Replacing residues in a nanobody against holo-[acyl-carrier-protein] synthase

The target was holo-[acyl-carrier-protein] synthase from Abyssicoccus albus: MIVGVGTDITTVSRFERIIEKNARFAAKILTPSELSVYNDKKGMNQLQYLAGRFAVKEAVAKAFGTGIGELNFQHIECLNNELGAPIVNVINNRIDSRYHNLMIHASISHNEDQVVAFVVIEEECVE

The starting nanobody, numbered sequentially along its chain: EVQLVESGGGLVQAGGSLRLSCVASGIDFSFDTLAWYRQPPGNERDWVATIRDGDTYYADSVKGRFTVSRDNAKNTLYLQMNSLEPEDTATYYCWDLEDLIWGQGTLVTVSS

Structure prediction before any mutation:
Amino acid sequence: MIVGVGTDITTVSRFERIIEKNARFAAKILTPSELSVYNDKKGMNQLQYLAGRFAVKEAVAKAFGTGIGELNFQHIECLNNELGAPIVNVINNRIDSRYHNLMIHASISHNEDQVVAFVVIEEECVE
Amino acid sequence: EVQLVESGGGLVQAGGSLRLSCVASGIDFSFDTLAWYRQPPGNERDWVATIRDGDTYYADSVKGRFTVSRDNAKNTLYLQMNSLEPEDTATYYCWDLEDLIWGQGTLVTVSS
Repeated sequence: MIVGVGTDITTVSRFERIIEKNARFAAKILTPSELSVYNDKKGMNQLQYLAGRFAVKEAVAKAFGTGIGELNFQHIECLNNELGAPIVNVINNRIDSRYHNLMIHASISHNEDQVVAFVVIEEECVE
Repeated sequence: EVQLVESGGGLVQAGGSLRLSCVASGIDFSFDTLAWYRQPPGNERDWVATIRDGDTYYADSVKGRFTVSRDNAKNTLYLQMNSLEPEDTATYYCWDLEDLIWGQGTLVTVSS
């Protein structure tokens, strides 16, 4: 059963200005594991990674109907599997207690300056 | 220099209303995620409400009673608080995601 859908679009170059102004911004948005991946990237790839993770996390929060707040950026982790596909996990006690085994599907697309994320949240059907 | 200044706090009886304001200087609210948080006495800071691109989100404890809004022309974030309860007693902070800054806070006390 689909719990919700969410989408977010953002501008990649915006993040260049943000991280120049606030060196701690990336660490606020990214989990420690994501930050490790981010720090191994350079240039545009690094900015696209940050923008993509920001967009996914906003889209997840929209899909739950809560927005960013109680469910914050550190509660949402998006890493990649061996095929490069995004794998999203949410760790938040109120969300975990509300649903029977969540499945989160995400797709991220970008061009040179824009990132879009699309998220579908499913609750496993109990027969 | 970026600065956030909250105002509008005070003492109010249960069932009453207050409107908090947060005025920013050195930043442009038009393209930002803005939020209200509160810190009850002796407790951790809790999320209250968020506004992003016109979409609003609320903690369950305040939903239906509080309304977040902004006036970009005045560079001001608002929190309208209705049907106040003693449990709403806290120092209220505005917060700007992009600049990662907090205001100094405004105290709200709700007496029974």

All structures and binding outcomes here were computed, and none was measured in an assay.

The expected effect of replacing the binder's Tyr57 with Ile was much weaker binding. This CDR2 tyrosine had rested on the target loop at Thr66 and Gly67, and without it no reliable binding position emerged. A flat ring probably covered the exposed loop backbone better than a branched side chain could.

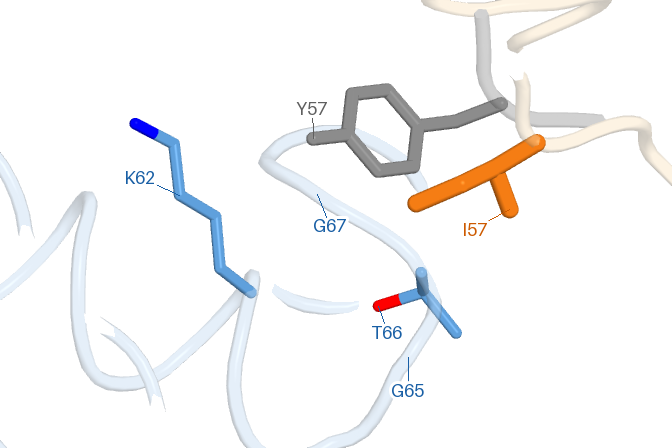
Tyr57 to Ile near the target's Lys62, Gly65, Thr66 and Gly67, with the old side chain gray, the new one orange and target residues blue. Dashes in these pictures mark polar contacts in a single prediction; the discussion ignores those that don't recur across predictions.

The predicted effect of Glu98 to Asp, in CDR3, was severely detrimental. Glu98 had formed a salt bridge with the target's Arg14 and lain against its Ile18, whereas the variant could not be placed with confidence. Asp has the same charge but is one carbon shorter, which suggested that reach mattered here.

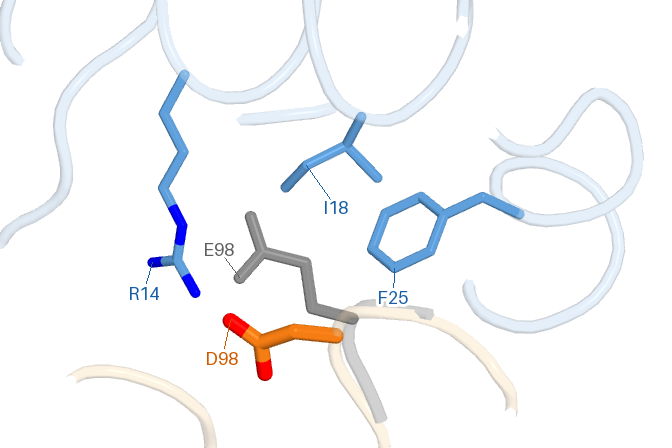
Glu98 to Asp, laid onto the earlier design's pose, with the target's Arg14, Ile18 and Phe25.

Asp99 to Gln, also in CDR3, came out as favorable for predicted binding and became the current lead. Asp99 had made a salt bridge with the target's Lys21 and a backbone hydrogen bond to Asn22, while Gln only grazed them. The binder's Arg52 also lost its contact with the target's Phe54. These losses did not explain the gain.

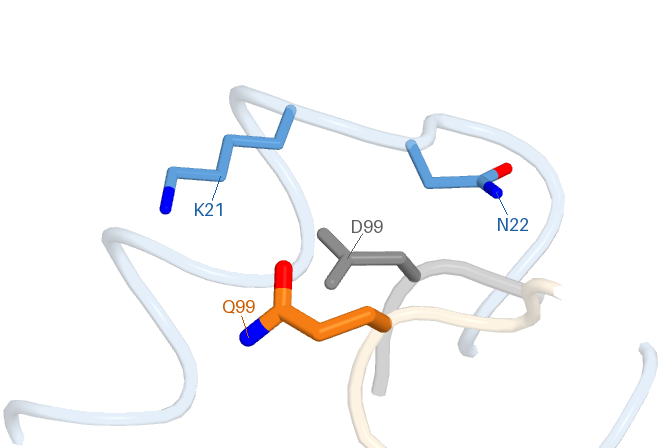
Asp99 to Gln beside the target's Lys21 and Asn22.

With Tyr57 to Met and Glu98 to Ile adopted together, the target was expected to be held far more weakly. In the current lead, Tyr57 covered the target's Lys62, Gly65, Thr66 and Gly67, and Glu98 touched Arg14, Ile18 and Phe54 while keeping its salt bridge. The variant had no dependable pose, and either replacement could have been responsible.

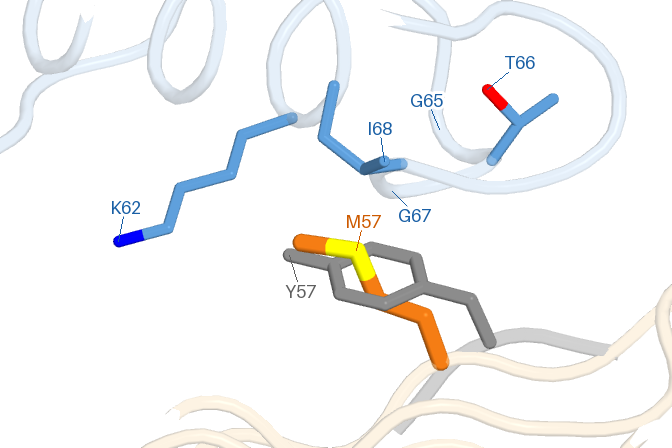
Tyr57 to Met with the target's Lys62, Gly65, Thr66, Gly67 and Ile68.

The model suggested that Tyr57 to Ala left affinity much lower than before. No convincing complex formed, presumably because a methyl group could cover little of the target surface that the ring had spanned, from Lys62 to Gly67.

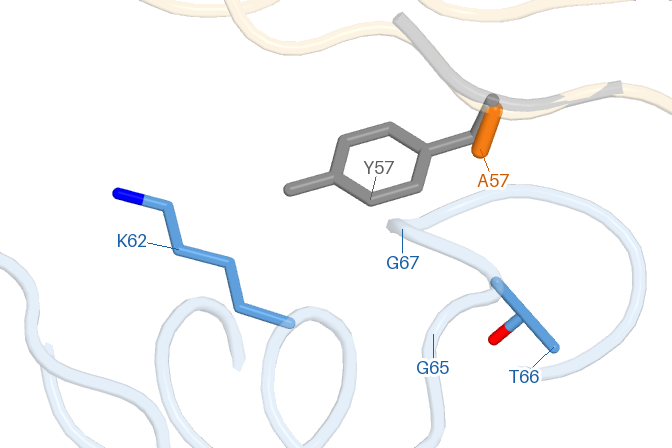
Tyr57 to Ala, laid onto the earlier design's pose, with the target's Lys62, Gly65, Thr66 and Gly67.

With Tyr57 to Ser, binding was expected to fall sharply relative to the current lead. The binder's placement was again uncertain. A hydroxyl on a short side chain apparently could not stand in for a ring lying along the target loop.

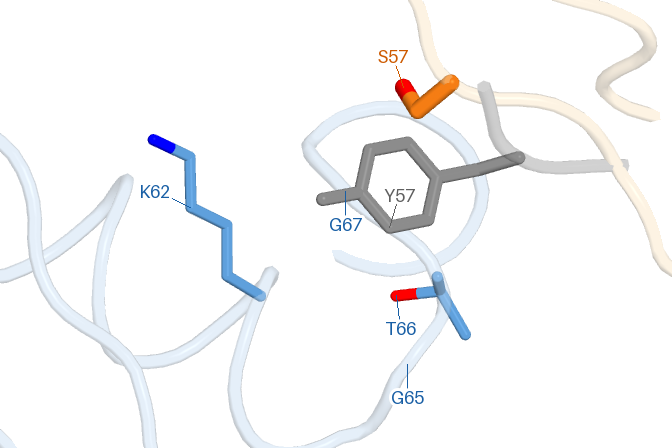
Tyr57 to Ser facing the target's Lys62, Gly65, Thr66 and Gly67.

Thr33 to Ser, in CDR1, was predicted to give weaker binding. Both residues hydrogen-bonded to the target's Glu58, but their neighbors shifted. The binder's Leu97 traded the target's Phe54 for Ile68, Arg52 came against the target's Lys62, and Glu98 lost its salt bridge to the target's Arg14. Threonine's methyl may have helped fill space and steady this arrangement.

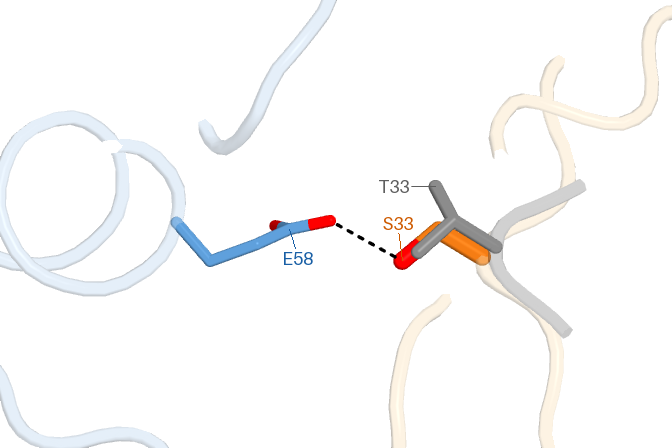
Thr33 to Ser next to the target's Glu58.

The computed effect of Arg52 to Asp, in CDR2, was strongly detrimental. Arg52 had formed salt bridges with the target's Asp8 and Glu58, despite the like charge of Lys62 nearby. The variant had no trustworthy pose, consistent with removing those bridges and pointing an acid at an acidic patch.

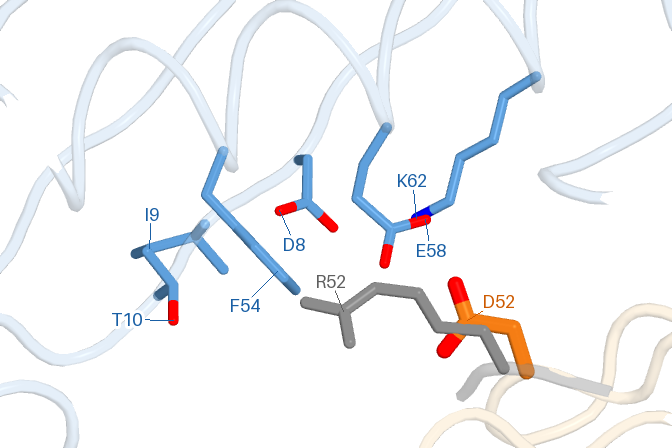
Arg52 to Asp with the target's Asp8, Ile9, Thr10, Phe54, Glu58 and Lys62.

Arg52 to Leu was predicted to be highly unfavorable for binding. Here too the binder found no well-defined position. Leucine could not pair with the target's Asp8 and Glu58, so avoiding repulsion was apparently not enough.

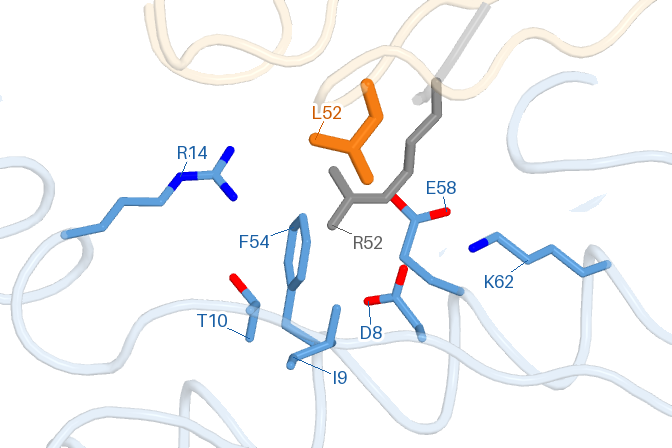
Arg52 to Leu with the target's Asp8, Ile9, Thr10, Arg14, Phe54, Glu58 and Lys62.

Were Tyr57 to Lys adopted, the modelled hold on the target would be much weaker. The packing along the target loop gave way to an unreliable pose. Lysine has length but no flat face, and its charge may also have been unwelcome near the target's Lys62.

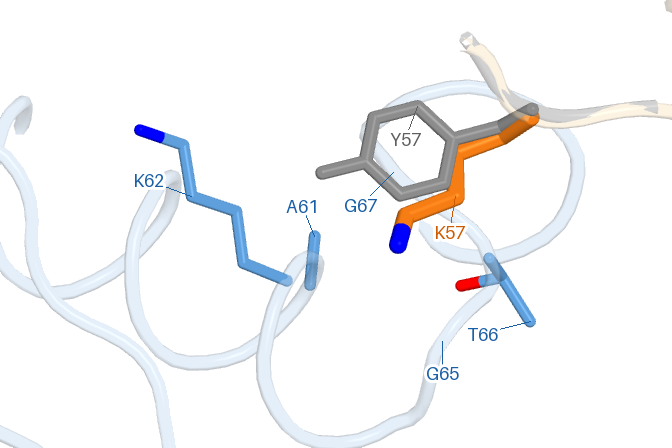
Tyr57 to Lys, laid onto the earlier design's pose, with the target's Ala61, Lys62, Gly65, Thr66 and Gly67.

The model suggested that Leu100 to Asp, in CDR3, left affinity about where it was, and the current lead stayed. Leucine had packed against the target's Phe25 and Lys28. Aspartate lost Phe25 but stayed against Lys28 and added a salt bridge to it, so the new charge pair may have offset the lost hydrophobic contact.

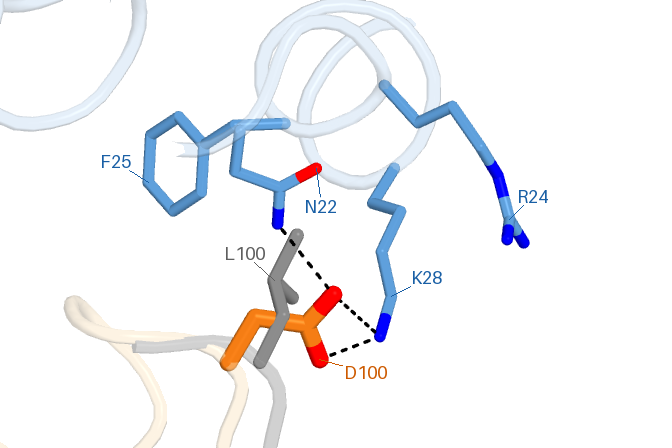
Leu100 to Asp with the target's Asn22, Arg24, Phe25 and Lys28.

With Phe31 to Asp in CDR1 and Leu97 to Ser in CDR3, binding was expected to drop far below the current lead. Phe31 had only brushed the target's Arg14, while Leu97 had sat against Phe54 and Phe73. The variant gave no credible pose. Losing the hydrophobic contact at 97 was a plausible cause, but the two replacements were not separated.

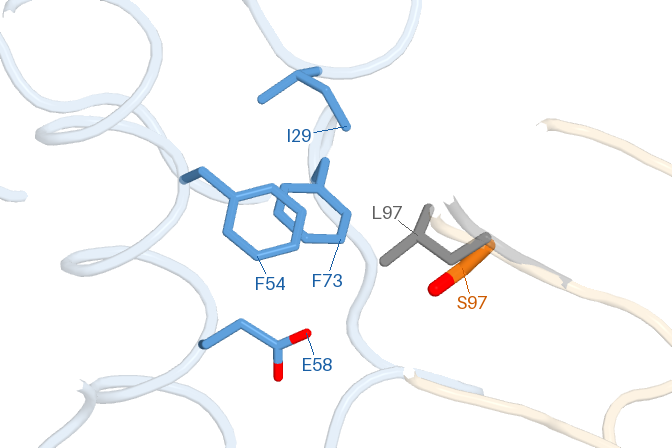
Leu97 to Ser, laid onto the earlier design's pose, with the target's Ile29, Phe54, Glu58 and Phe73.

The predicted effect of Thr33 to Tyr was stronger binding, and this variant became the current lead. Tyrosine still hydrogen-bonded to the target's Glu58 and now also packed against Phe54, Glu58 and Ile68. It seemed to fill space that threonine had left open while still offering a hydroxyl. Elsewhere, the binder's Asp60 gained a salt bridge to the target's Arg98, Gln99 gained a backbone hydrogen bond to the target's Asn22, and Tyr57 slipped off the target's Gly65.

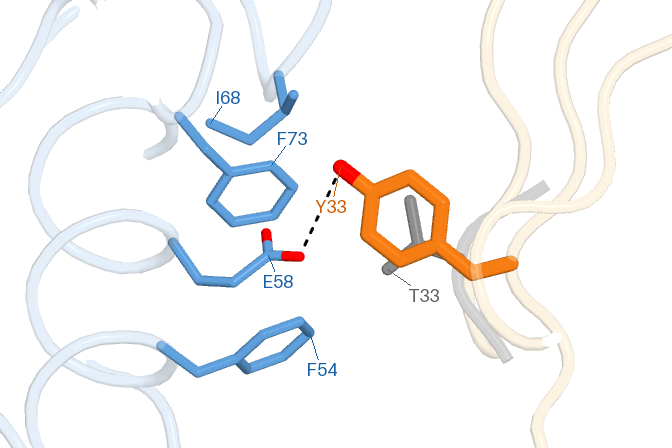
Thr33 to Tyr among the target's Phe54, Glu58, Ile68 and Phe73.

The computed effect of Arg52 to Ala was detrimental. Alanine made no lasting contact with the target, so the salt bridges to Asp8 and Glu58 were gone. The decline was smaller than with Asp or Leu, though those had been tried before Tyr33 was present.

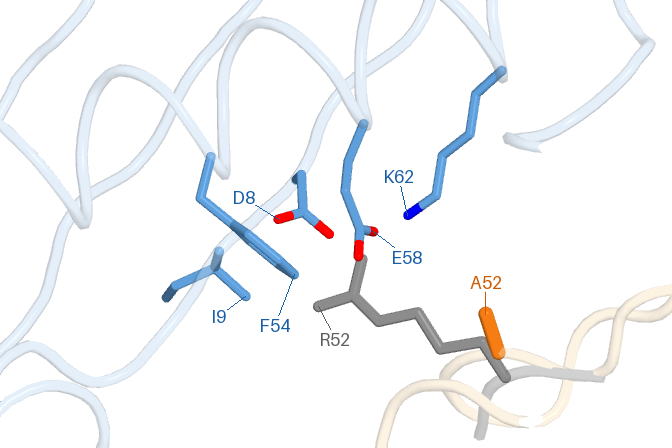
Arg52 to Ala with the target's Asp8, Ile9, Phe54, Glu58 and Lys62.

Asp32 to Asn in CDR1, combined with Tyr57 to Asp, came out as unfavorable for predicted binding. Asp32 had lightly touched the target's Arg14, and Asn made no consistent contact. Asp57 still lay on the target's Thr66 and Gly67. The binder's Asp55 gained a salt bridge to the target's Lys62, and Trp47 picked up the target's Ile68 as Tyr33 lost it. This lead could therefore dock without a ring at 57, though the loss could not be assigned to either replacement.

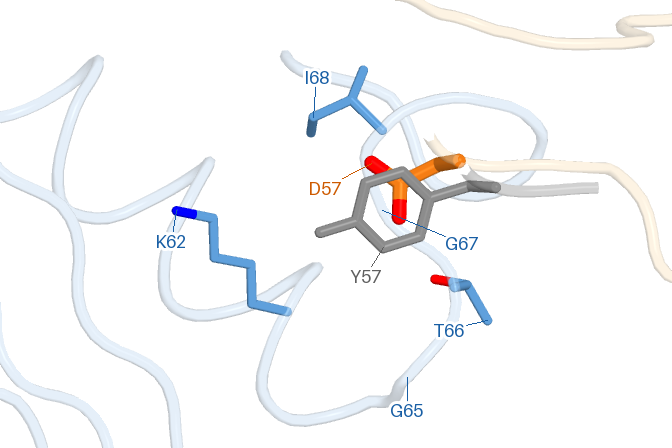
Tyr57 to Asp with the target's Lys62, Gly65, Thr66, Gly67 and Ile68.

With Leu97 to Trp and Glu98 to Met adopted together, the target was expected to be held far more tightly, and the pair entered the current lead. Leu97 had contacted the target's Phe25, Ile29, Phe54 and Phe73, while Trp lay against Lys28, Ile68 and Phe73. Met98 gave up the salt bridge to the target's Arg14 but packed on Arg14, Ile18, Phe25 and Phe54. Methionine thus took over the phenylalanines that position 97 had left. Together they probably covered this hydrophobic surface better, although neither was tested alone.

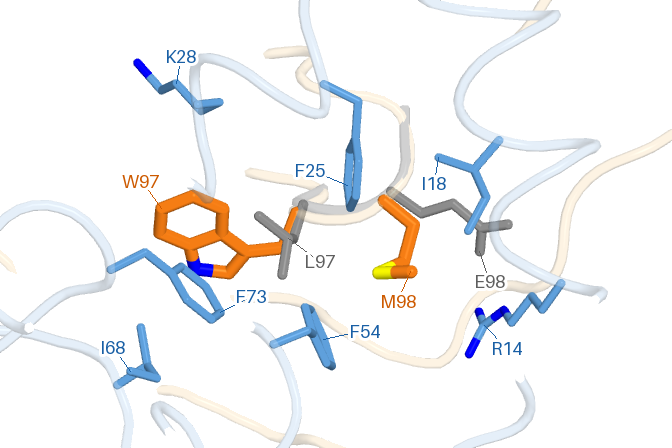
Leu97 to Trp and Glu98 to Met with the target's Arg14, Ile18, Phe25, Lys28, Phe54, Ile68 and Phe73.

The model suggested that Tyr57 to Phe left affinity essentially unchanged, so tyrosine was kept. Both rings rested on the target's Gly65, Thr66 and Gly67, implying that the ring did the work and the hydroxyl added little.

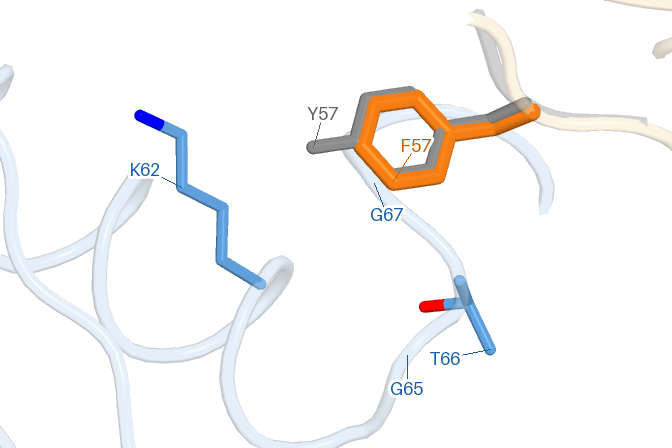
Tyr57 to Phe over the target's Lys62, Gly65, Thr66 and Gly67.

With Asp32 to Tyr and Tyr33 to Arg, binding was expected to decrease greatly relative to the current lead. Asp32 had by now formed a salt bridge with the target's Arg14, while Tyr32 found no stable partner. Tyr33 had packed on the target's Phe54, Glu58, Ile68 and Phe73 and hydrogen-bonded to Glu58, whereas Arg33 only skimmed Thr10, Phe54 and Glu58. The binder also lost the salt bridges from Asp28 to the target's Lys21 and from Asp60 to the target's Arg98, and its Asp53 came close to the like-charged Asp8 of the target. Both replacements removed contacts, so their shares of the loss were unclear.

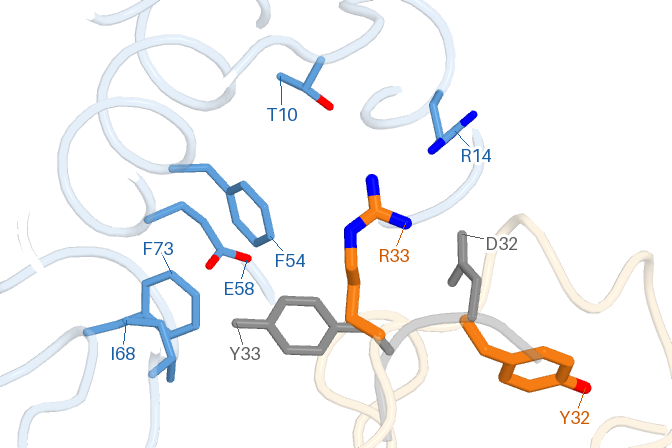
Tyr33 to Arg and Asp32 to Tyr with the target's Thr10, Arg14, Phe54, Glu58, Ile68 and Phe73.

Leu100 to Phe was predicted to give much weaker binding. Leucine had nestled against the target's Asn22, Arg24, Phe25 and Lys28, and phenylalanine kept only Phe25 and Lys28. The binder's Trp97 came off the target's Lys28, and Asp28 and Asp32 lost their salt bridges to the target's Lys21 and Arg14. Since the smaller Asp had been tolerated in an earlier lead, the ring may have been too bulky and nudged the binder out of place.

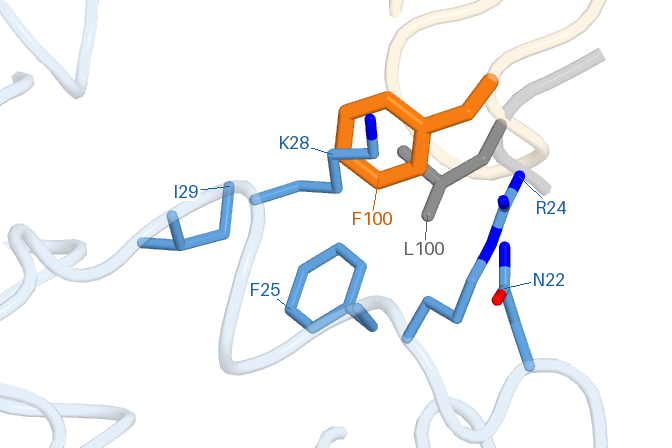
Leu100 to Phe with the target's Asn22, Arg24, Phe25, Lys28 and Ile29.

The best design overall carried Thr33 to Tyr, Leu97 to Trp, Glu98 to Met and Asp99 to Gln. It had a confidently modelled interface and was predicted to bind far better than the start.

Its sequence was: EVQLVESGGGLVQAGGSLRLSCVASGIDFSFDYLAWYRQPPGNERDWVATIRDGDTYYADSVKGRFTVSRDNAKNTLYLQMNSLEPEDTATYYCWDWMQLIWGQGTLVTVSS

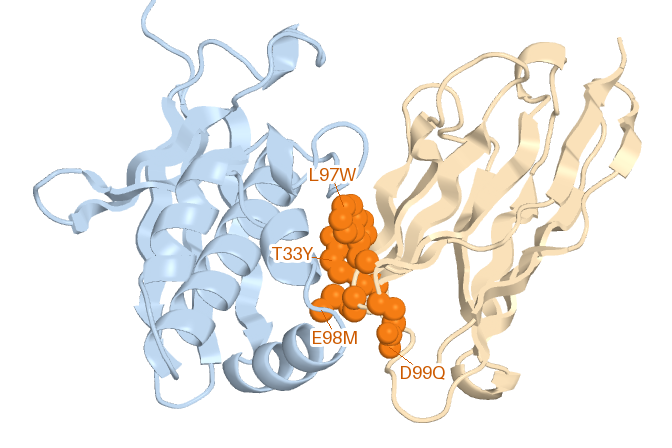
The whole final complex, with the target pale blue, the binder pale orange and the side chains that differ from the start as orange spheres.

Overall, the predictions favored covering the target's hydrophobic surface at Ile18, Phe25, Phe54, Ile68 and Phe73 with large side chains. The binder did this best with Trp97 and Met98 as a pair, plus Tyr33, which also hydrogen-bonded to the target's Glu58. They favored Arg at binder position 52 for the target's Asp8 and Glu58, an aromatic ring at 57 over the target's Gly65 to Gly67, and a modest side chain, Leu or Asp, at 100. Gln was preferred to Asp at 99 for no clear reason. The binder's Trp47 and Thr50 on the target's Ile68 to Glu70 loop, and its acidic Asp28, Asp32 and Asp60 facing the target's Lys21, Arg14 and Arg98, completed the main contacts but were never replaced singly.

The predictions argued against giving up the ring at 57 or the arginine at 52, shortening 33 to Ser or 98 to Asp, and putting a bulky ring at 100. Salt bridges alone were a poor guide, since two of the improvements each gave one up.